Designing a nanobody against a copper amine oxidase-like N-terminal domain

The target is a copper amine oxidase-like N-terminal domain-containing protein from Sporotomaculum syntrophicum.

Target sequence: MLFSNIRVVVDGALLLDTDEPFLLNGRVYVPLRTVAEALDKEVAWQDNLVLIGSGKQGLLLPYLAPPSVHGVNWRVGESQVNGTVYEQGFHVVGMKGWKEADMTFNVGQKYIKEISGSIALDDGNKENVQPVKVKIMLDKEIIWQGTLKSGQKPIPITIKPAVKSRQIIVQMDNLAETRIDFIGFKAKY

Starting nanobody, numbered sequentially: EVQLVESGGGTVQPGGSLRLSCEVSGTLRNVQRYGWDRQAPGKQRELVATITLDGKPGYADSVKGRFAISRDKDKNTVYLEMNNLKPEDTAVYYCDVSQLNIVRGQQYYSWGQGTQVTVSS

Predicted structure:
């Protein structure tokens, strides 16, 4: 660690009551909590995640628990449905040769208060893709199911589980190479 | 860095069986699943089998019921048992591992050099 009188300025104001920043391997390291609080954001630590400014609004499912997957690729990112851009969420794309696909989020016996968001087929899909059947389960219990068709508005989902769960499971049938968007799909706990 | 070394390929008659092995070494971060891909001459690489860390397998339609994926955690080795082999199973088979890039929120893959499987009279 190298201390070289490094200072932090946040929105034009010098931070005064903070640990001194330092250099390590050509990189500057700054006191995260002090910087975040100067930006009026809370900082929390959870399961090797540093959470800035969003601890009470819940976590996108992949950040709560990275999924194990069969037959899909997935990514956190924005989506577009019927011309509207949604900046937060994750999406999946089915793999060629895999009619059935699933995602499993291992949540480790957490008491989940709410799972919410919307689900839709992305605008990047071909016209007239086959309908995709989707089930969402907590452990073995189906808590939502539906069929996604081209041109539909995002379907809102709000689930308030009554019991602790080990896994959130998303099963998808007839997926092929279709992209499904999970718009703002979060768990509060 | 992750290294994957496949073995067990060879030539077999239609209806025969082979068992592929994949030894996994190096530093792994946020593993999402292990898998086997294959690529035949003139065709795109395709994912044929996957296994999660808790041991749940998944298969492409073309191999379901004929192939079985498994993992030995102690040896850090992934296996593919291939039964009732057909000429269309002829390909180079690659072992892969999917890891999570937490910052980008997406999977990334590492794979080995592959092992040849040939099904012919």
């Amino acid at each position: 660690m190298l201390f070289s009188n490094i200072r932090v300025v946040v929105d034009g104001a010098l931070l005064l009551d903070t640990d001194e920043p330092f250099l390590l391997n050509g990189r500057v390291y700054v006191p995260l909590r002090t910087v975040a609080e100067a930006l009026d954001k809370e900082v929390a630590w959870q399961d090797n995640l540093v959470l800035i400014g969003s601890g009470k609004q819940g976590l996108l499912l992949p950040y709560l628990a990275p999924p194990s997957v069969h037959g899909v690729n997935w990514r956190v990112g924005e989506s577009q449905v019927n011309g509207t851009v949604y900046e937060q969420g994750f999406h999946v794309v089915g793999m060629k040769g895999w009619k059935e696909a699933d995602m499993t989020f291992n949540v480790g016996q957490k008491y989940i208060k709410e799972i919410s968001g919307s689900i839709a087929l992305d605008d990047g899909n071909k016209e007239n893709v086959q309908p995709v059947k989707v089930k969402i389960m907590l452990d073995k219990e189906i808590i939502w199911q539906g069929t996604l068709k081209s041109g539909q508005k995002p379907i809102p989902i709000t689930i308030k589980p009554a019991v602790k769960s080990r896994q959130i499971i998303v099963q998808m049938d007839n997926l092929a190479e279709t992209r499904i968007d999970f718009i703002g799909f979060k768990a509060k706990y | 860095e992750v290294q994957l070394v496949e073995s067990g390929g060879g030539t077999v008659q239609p209806g025969g069986s082979l068992r592929l092995s994949c030894e996994v070494s190096g530093t792994l971060r946020n593993v999402q699943r292990y898998g086997w891909d294959r690529q035949a001459p003139g065709k795109q690489r395709e994912l044929v089998a996957t296994i999660t860390l808790d041991g749940k397998p998944g298969y492409a339609d073309s191999v379901k019921g004929r192939f079985a994926i498994s993992r030995d955690k102690d040896k850090n080795t992934v296996y593919l048992e291939m039964n009732n082999l057909k000429p269309e199973d002829t390909a180079v088979y690659y072992c892969d591992v999917s890891q999570l890039n937490i910052v980008r929120g997406q999977q990334y893959y590492s794979w080995g050099q592959g092992t040849q499987v040939t099904v012919s009279s």

All structures here are models, and all binding outcomes are predicted from them rather than measured.

The first variant replaces Q with W at position 32 in CDR1 and I with M at position 102 in CDR3. Predicted binding is sharply reduced. Both original residues only graze the target, Q32 near its P66–S68 stretch and I102 near its L49 and Y63. The variant has no reliable pose to explain the loss, so the starting design remains the parent.

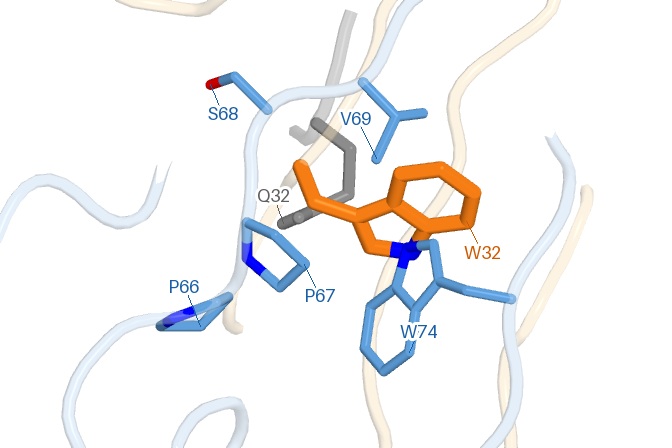
Q to W at position 32 near target P66, P67, S68 and W74, with the old side chain gray, the new one orange and target residues blue. Dashes in these pictures mark polar contacts in a single prediction; the text counts only contacts that most of the models share.

Two CDR3 replacements follow, V to L at position 103 and Q to E at position 106. The modelled interaction gets stronger. Q106 hydrogen bonds to target R75, whereas the negatively charged E106 forms a salt bridge with it. That pairing is the likelier cause, since L103 merely brushes target Y63, though framework D61 also gains contacts with target K99. This variant becomes the parent.

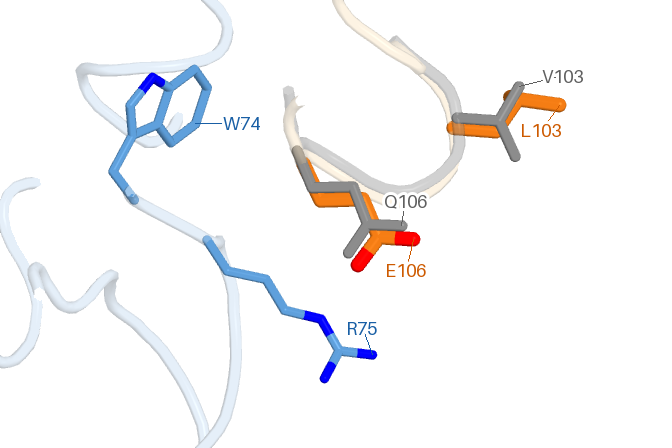
Q to E at position 106 and V to L at position 103, with target W74 and R75.

With Y to L at position 59 in CDR2 and E to W at position 106, predicted affinity is lower. Either residue at 59 makes only glancing contact with target W98. W106 still lies against target R75 but cannot pair with its charge, which probably accounts for the decline.

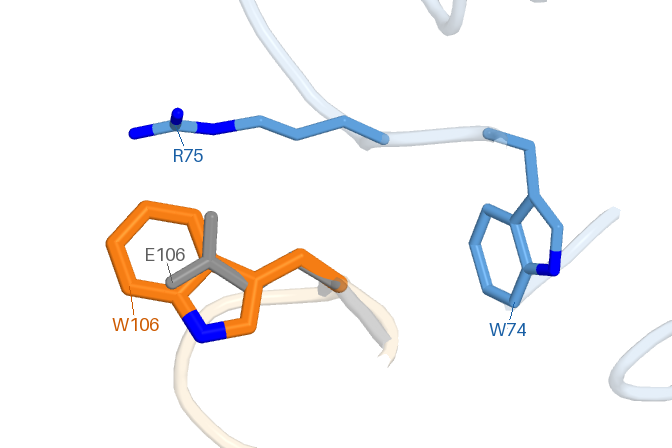
E to W at position 106, beside target W74 and R75.

Combining E to I at position 106 with Q to V at position 107 underperforms in silico. The new side chains rest on target R75 and W74 respectively, but the salt bridge and Q107's hydrogen bond to the W74 backbone disappear. Binder T50 also loses its packing on target W98. Both replacements are discarded.

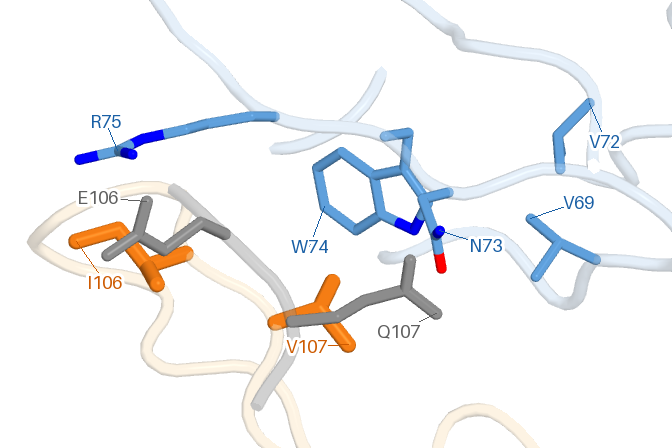
E to I at position 106 and Q to V at position 107, along target V72–R75.

Next come G to W at position 105 and Q to M at position 107, and predicted binding is essentially unchanged. W105 keeps glycine's backbone hydrogen bond to target V76 and spreads over a hydrophobic patch that includes L49, Y63 and P66. M107 gives up the hydrogen bond to target W74 while adding contact with V69. Gains and losses may cancel, and the parent stays.

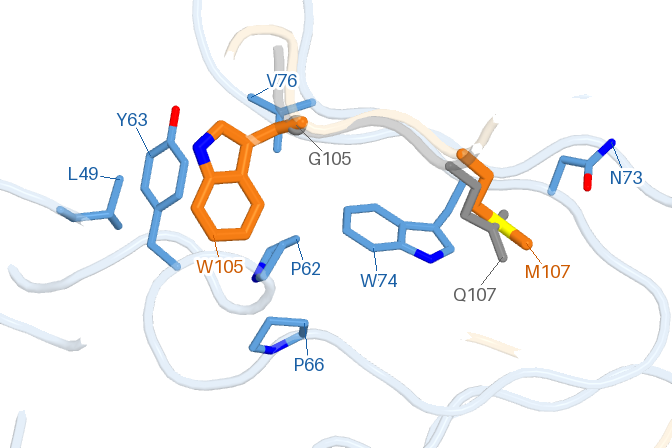
G to W at position 105 and Q to M at position 107, with target L49, Y63, P66, W74 and V76.

G to N at position 105 together with E to M at position 106 is computed to be highly unfavorable. No trustworthy pose emerges. Methionine cannot maintain the salt bridge to target R75, but the asparagine's share of the loss is unknown.

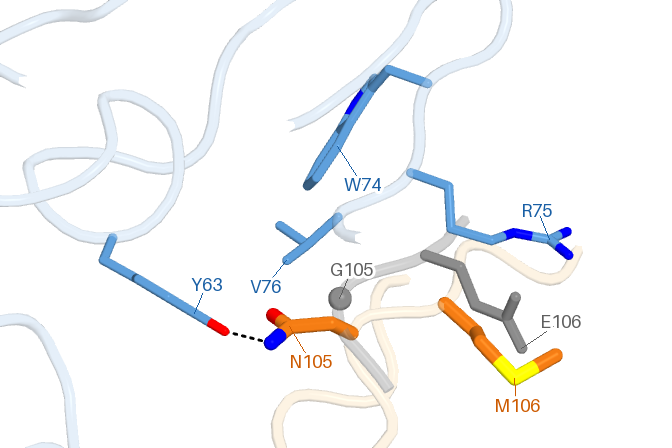
G to N at position 105 and E to M at position 106, near target Y63 and W74–V76.

In CDR2, T to K at position 52 and K to S at position 56 improve predicted binding. T52 packs only on target S68, while the longer K52 runs along S68, V69 and H70, hydrogen bonds to T104 and takes over K56's salt bridge with target D102. S56 keeps the backbone hydrogen bond to target H70 and adds another, and binder T50 now bonds to H70 too. The positive charge seems better placed at 52, and both replacements enter the parent.

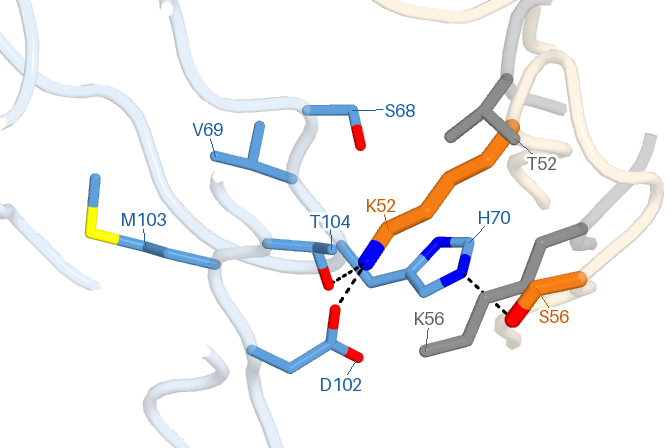
T to K at position 52 and K to S at position 56, facing target S68–H70, D102 and T104.

A variant with Q to Y at position 32 and Q to I at position 107 has much lower predicted affinity. Y32, like the glutamine, hardly reaches target P67 and S68. I107 packs on target W74 without Q107's hydrogen bonds to it. Those bonds may contribute, but methionine's earlier neutral pairing suggests they are not the whole explanation.

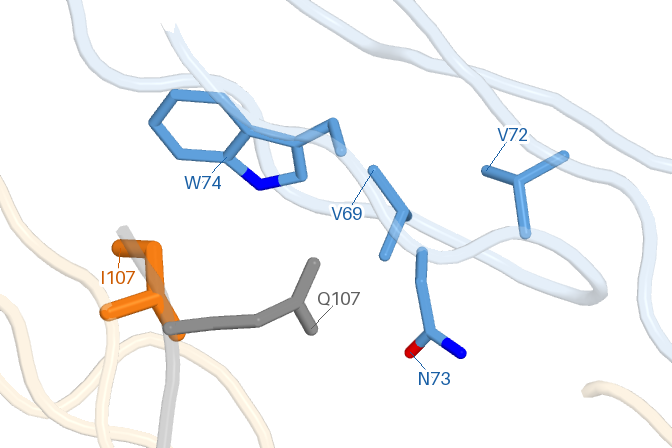
Q to I at position 107, near target V69, N73 and W74.

Two reversions, S to K at position 56 and E to Q at position 106, make the modelled interaction far weaker. K56, now sharing the loop with K52, loses serine's hydrogen bonds to target H70. Q106 trades the salt bridge to target R75 for a neutral hydrogen bond. Either could be costly, and the parent keeps S56 and E106.

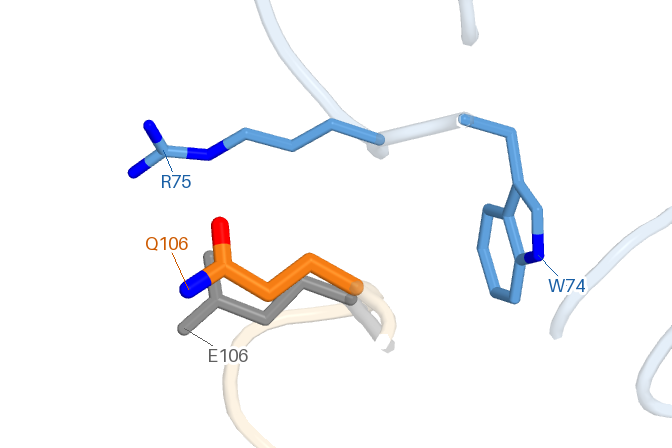
E to Q at position 106, beside target W74 and R75.

Replacing D with F at position 54 in CDR2 and R with L at position 104 in CDR3 greatly reduces predicted binding. In the parent these residues just skim target Q167 and V76 respectively. Two charged side chains become hydrophobic, but with no dependable pose, the contacts offer no explanation.

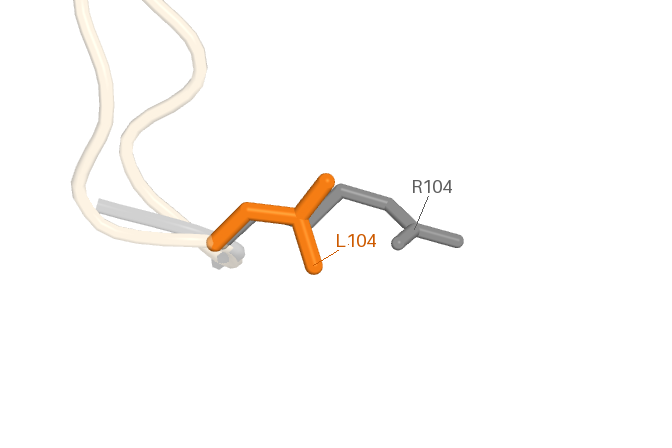
R to L at position 104, with no target residue close enough to be drawn.

The CDR2 pair of K to L at position 52 and G to Y at position 58 underperforms badly in silico. Here too the pose is uncertain. Leucine cannot reproduce lysine's polar bonds to target D102 and T104, and tyrosine might crowd the spot near target H70 and W98 where glycine sits.

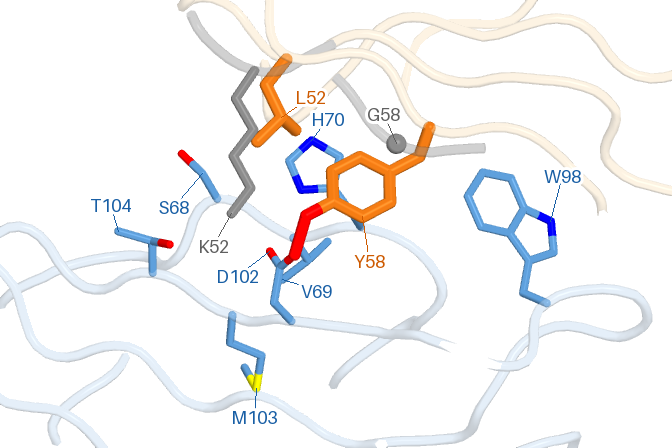
K to L at position 52 and G to Y at position 58, with target H70, W98, D102 and T104.

For D to E at position 54 and G to R at position 105, predicted affinity is much lower. E54 remains at the fringe, near target S68 and Q167. R105 packs on target L49, Y63 and V76, but the backbone hydrogen bond to V76 is gone. A charge may be poorly suited to this largely hydrophobic patch.

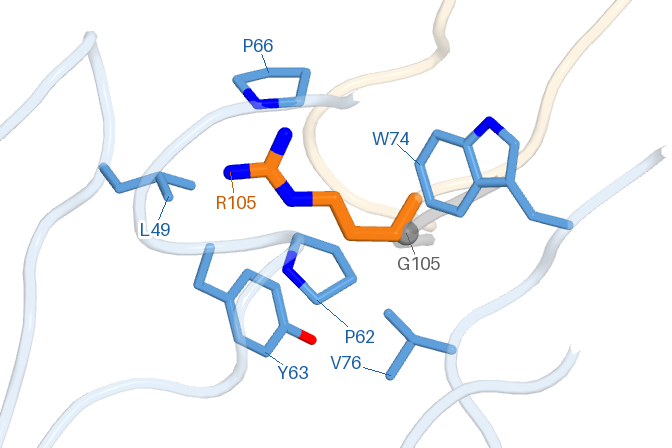
G to R at position 105, among target L49, Y63, P66 and V76.

K to S at position 52 with Y to T at position 59 is computed to be strongly unfavorable. The short serine loses the bonds to target D102 and T104 and scarcely reaches S68 and H70, while binder S56 loses a hydrogen bond to H70. T59, like tyrosine, only grazes target W98, so the missing lysine is the more plausible cause.

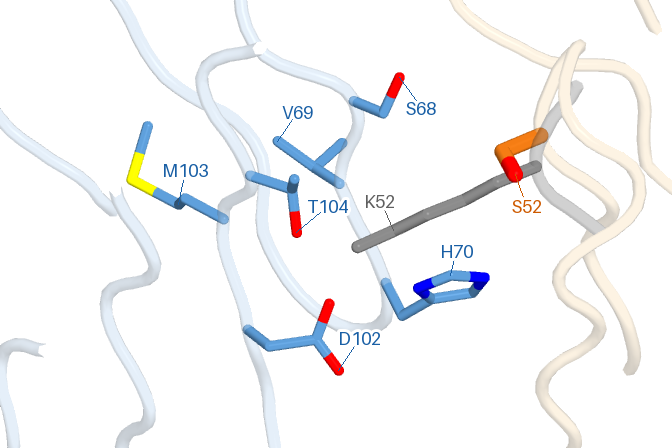
K to S at position 52, opposite target S68–H70, D102 and T104.

When Q to W at position 32 is paired with Y to V at position 59, predicted binding is heavily reduced. The complex cannot be modelled with confidence, and the parent's light contacts at these positions do not say why. The parent is retained.

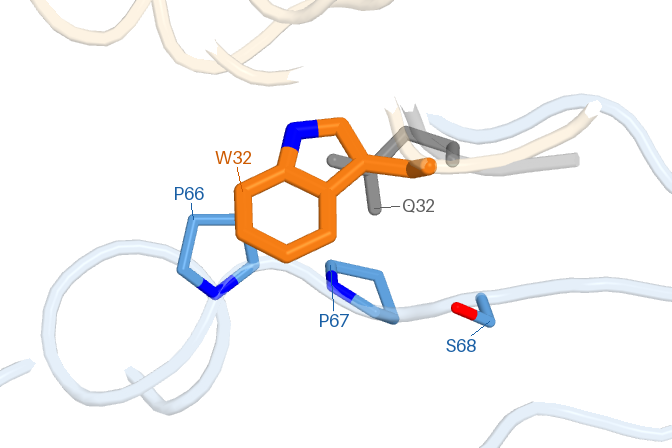
Q to W at position 32, near target P66, P67 and S68.

In CDR3, L to A at position 100 with Q to P at position 107 outperforms the parent in silico. Alanine preserves leucine's packing on target P66 and W74, and proline rests on W74 without glutamine's hydrogen bonds. Binder N30 and I102 gain contact with target P66, and binder R33 with V69. A smaller side chain and a stiffer loop may let the nanobody settle closer, though their effects cannot be separated. Both are carried forward.

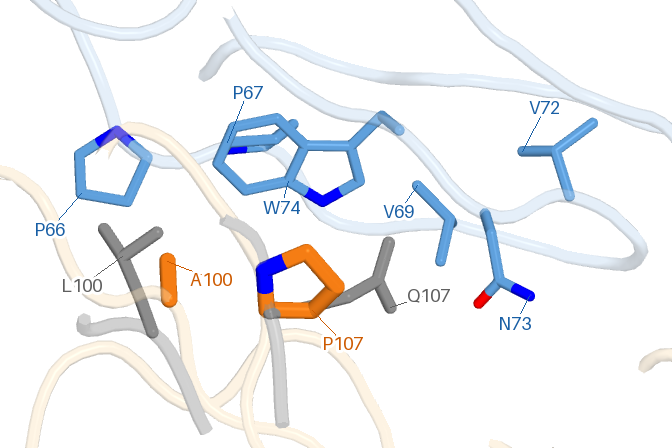
L to A at position 100 and Q to P at position 107, with target P66, V69 and W74.

With G to D at position 105 and Y to W at position 109 in CDR3, the modelled interaction gets weaker. D105 keeps the backbone bond to target V76 and adds a hydrogen bond to Y63, but brings a charge to the hydrophobic patch. W109 loses tyrosine's hydrogen bond to target N73, plausibly for lack of a hydroxyl, and binder R33 leaves target V69. Neither replacement is kept.

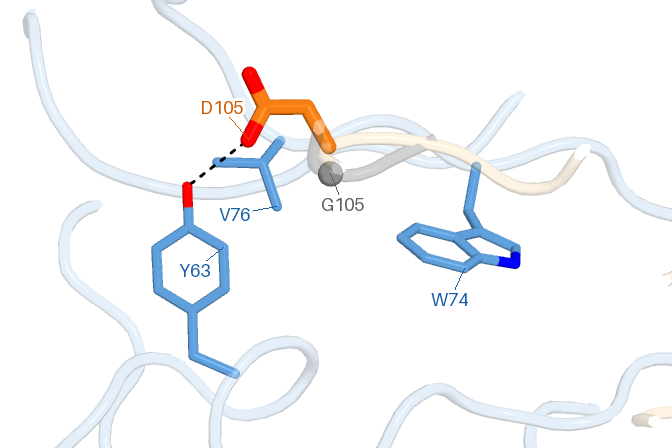
G to D at position 105, beside target Y63, W74 and V76.

The best design overall carries K52, S56, A100, L103, E106 and P107, and its predicted binding is far better than that of the start, with a confidently modelled interface.

Final sequence: EVQLVESGGGTVQPGGSLRLSCEVSGTLRNVQRYGWDRQAPGKQRELVATIKLDGSPGYADSVKGRFAISRDKDKNTVYLEMNNLKPEDTAVYYCDVSQANILRGEPYYSWGQGTQVTVSS

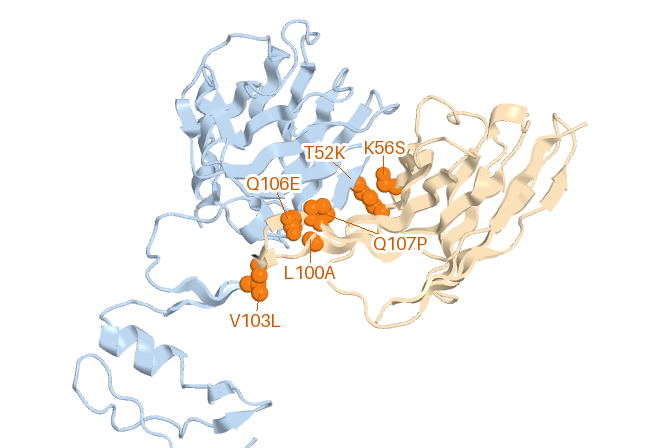
The final complex, with the target pale blue, the binder pale orange and side chains that differ from the start as orange spheres.

The predictions favor a binder that complements the target's charges: a glutamate at 106 for target R75, and a lysine at 52 reaching target D102 and T104, with a small polar serine at 56 bonding to H70. Around target P66 and W74, they favor compact nonpolar residues, alanine at 100 paired with proline at 107. Position 105 should keep its backbone bond to target V76, and the tyrosine at 109 its bond to N73. The framework, never varied here, also carries the interface, with L47 and A60 on target W98, D61 against G97 and K99, and K64 paired with E100.

The predictions argue against removing the charge at binder position 52 or 106, placing polar or charged side chains at 105, and putting aromatic rings at 32. Variants altered at the lightly contacting positions 54 and 59 also fare worse. Because every replacement comes with a partner, these preferences are inferences from paired changes.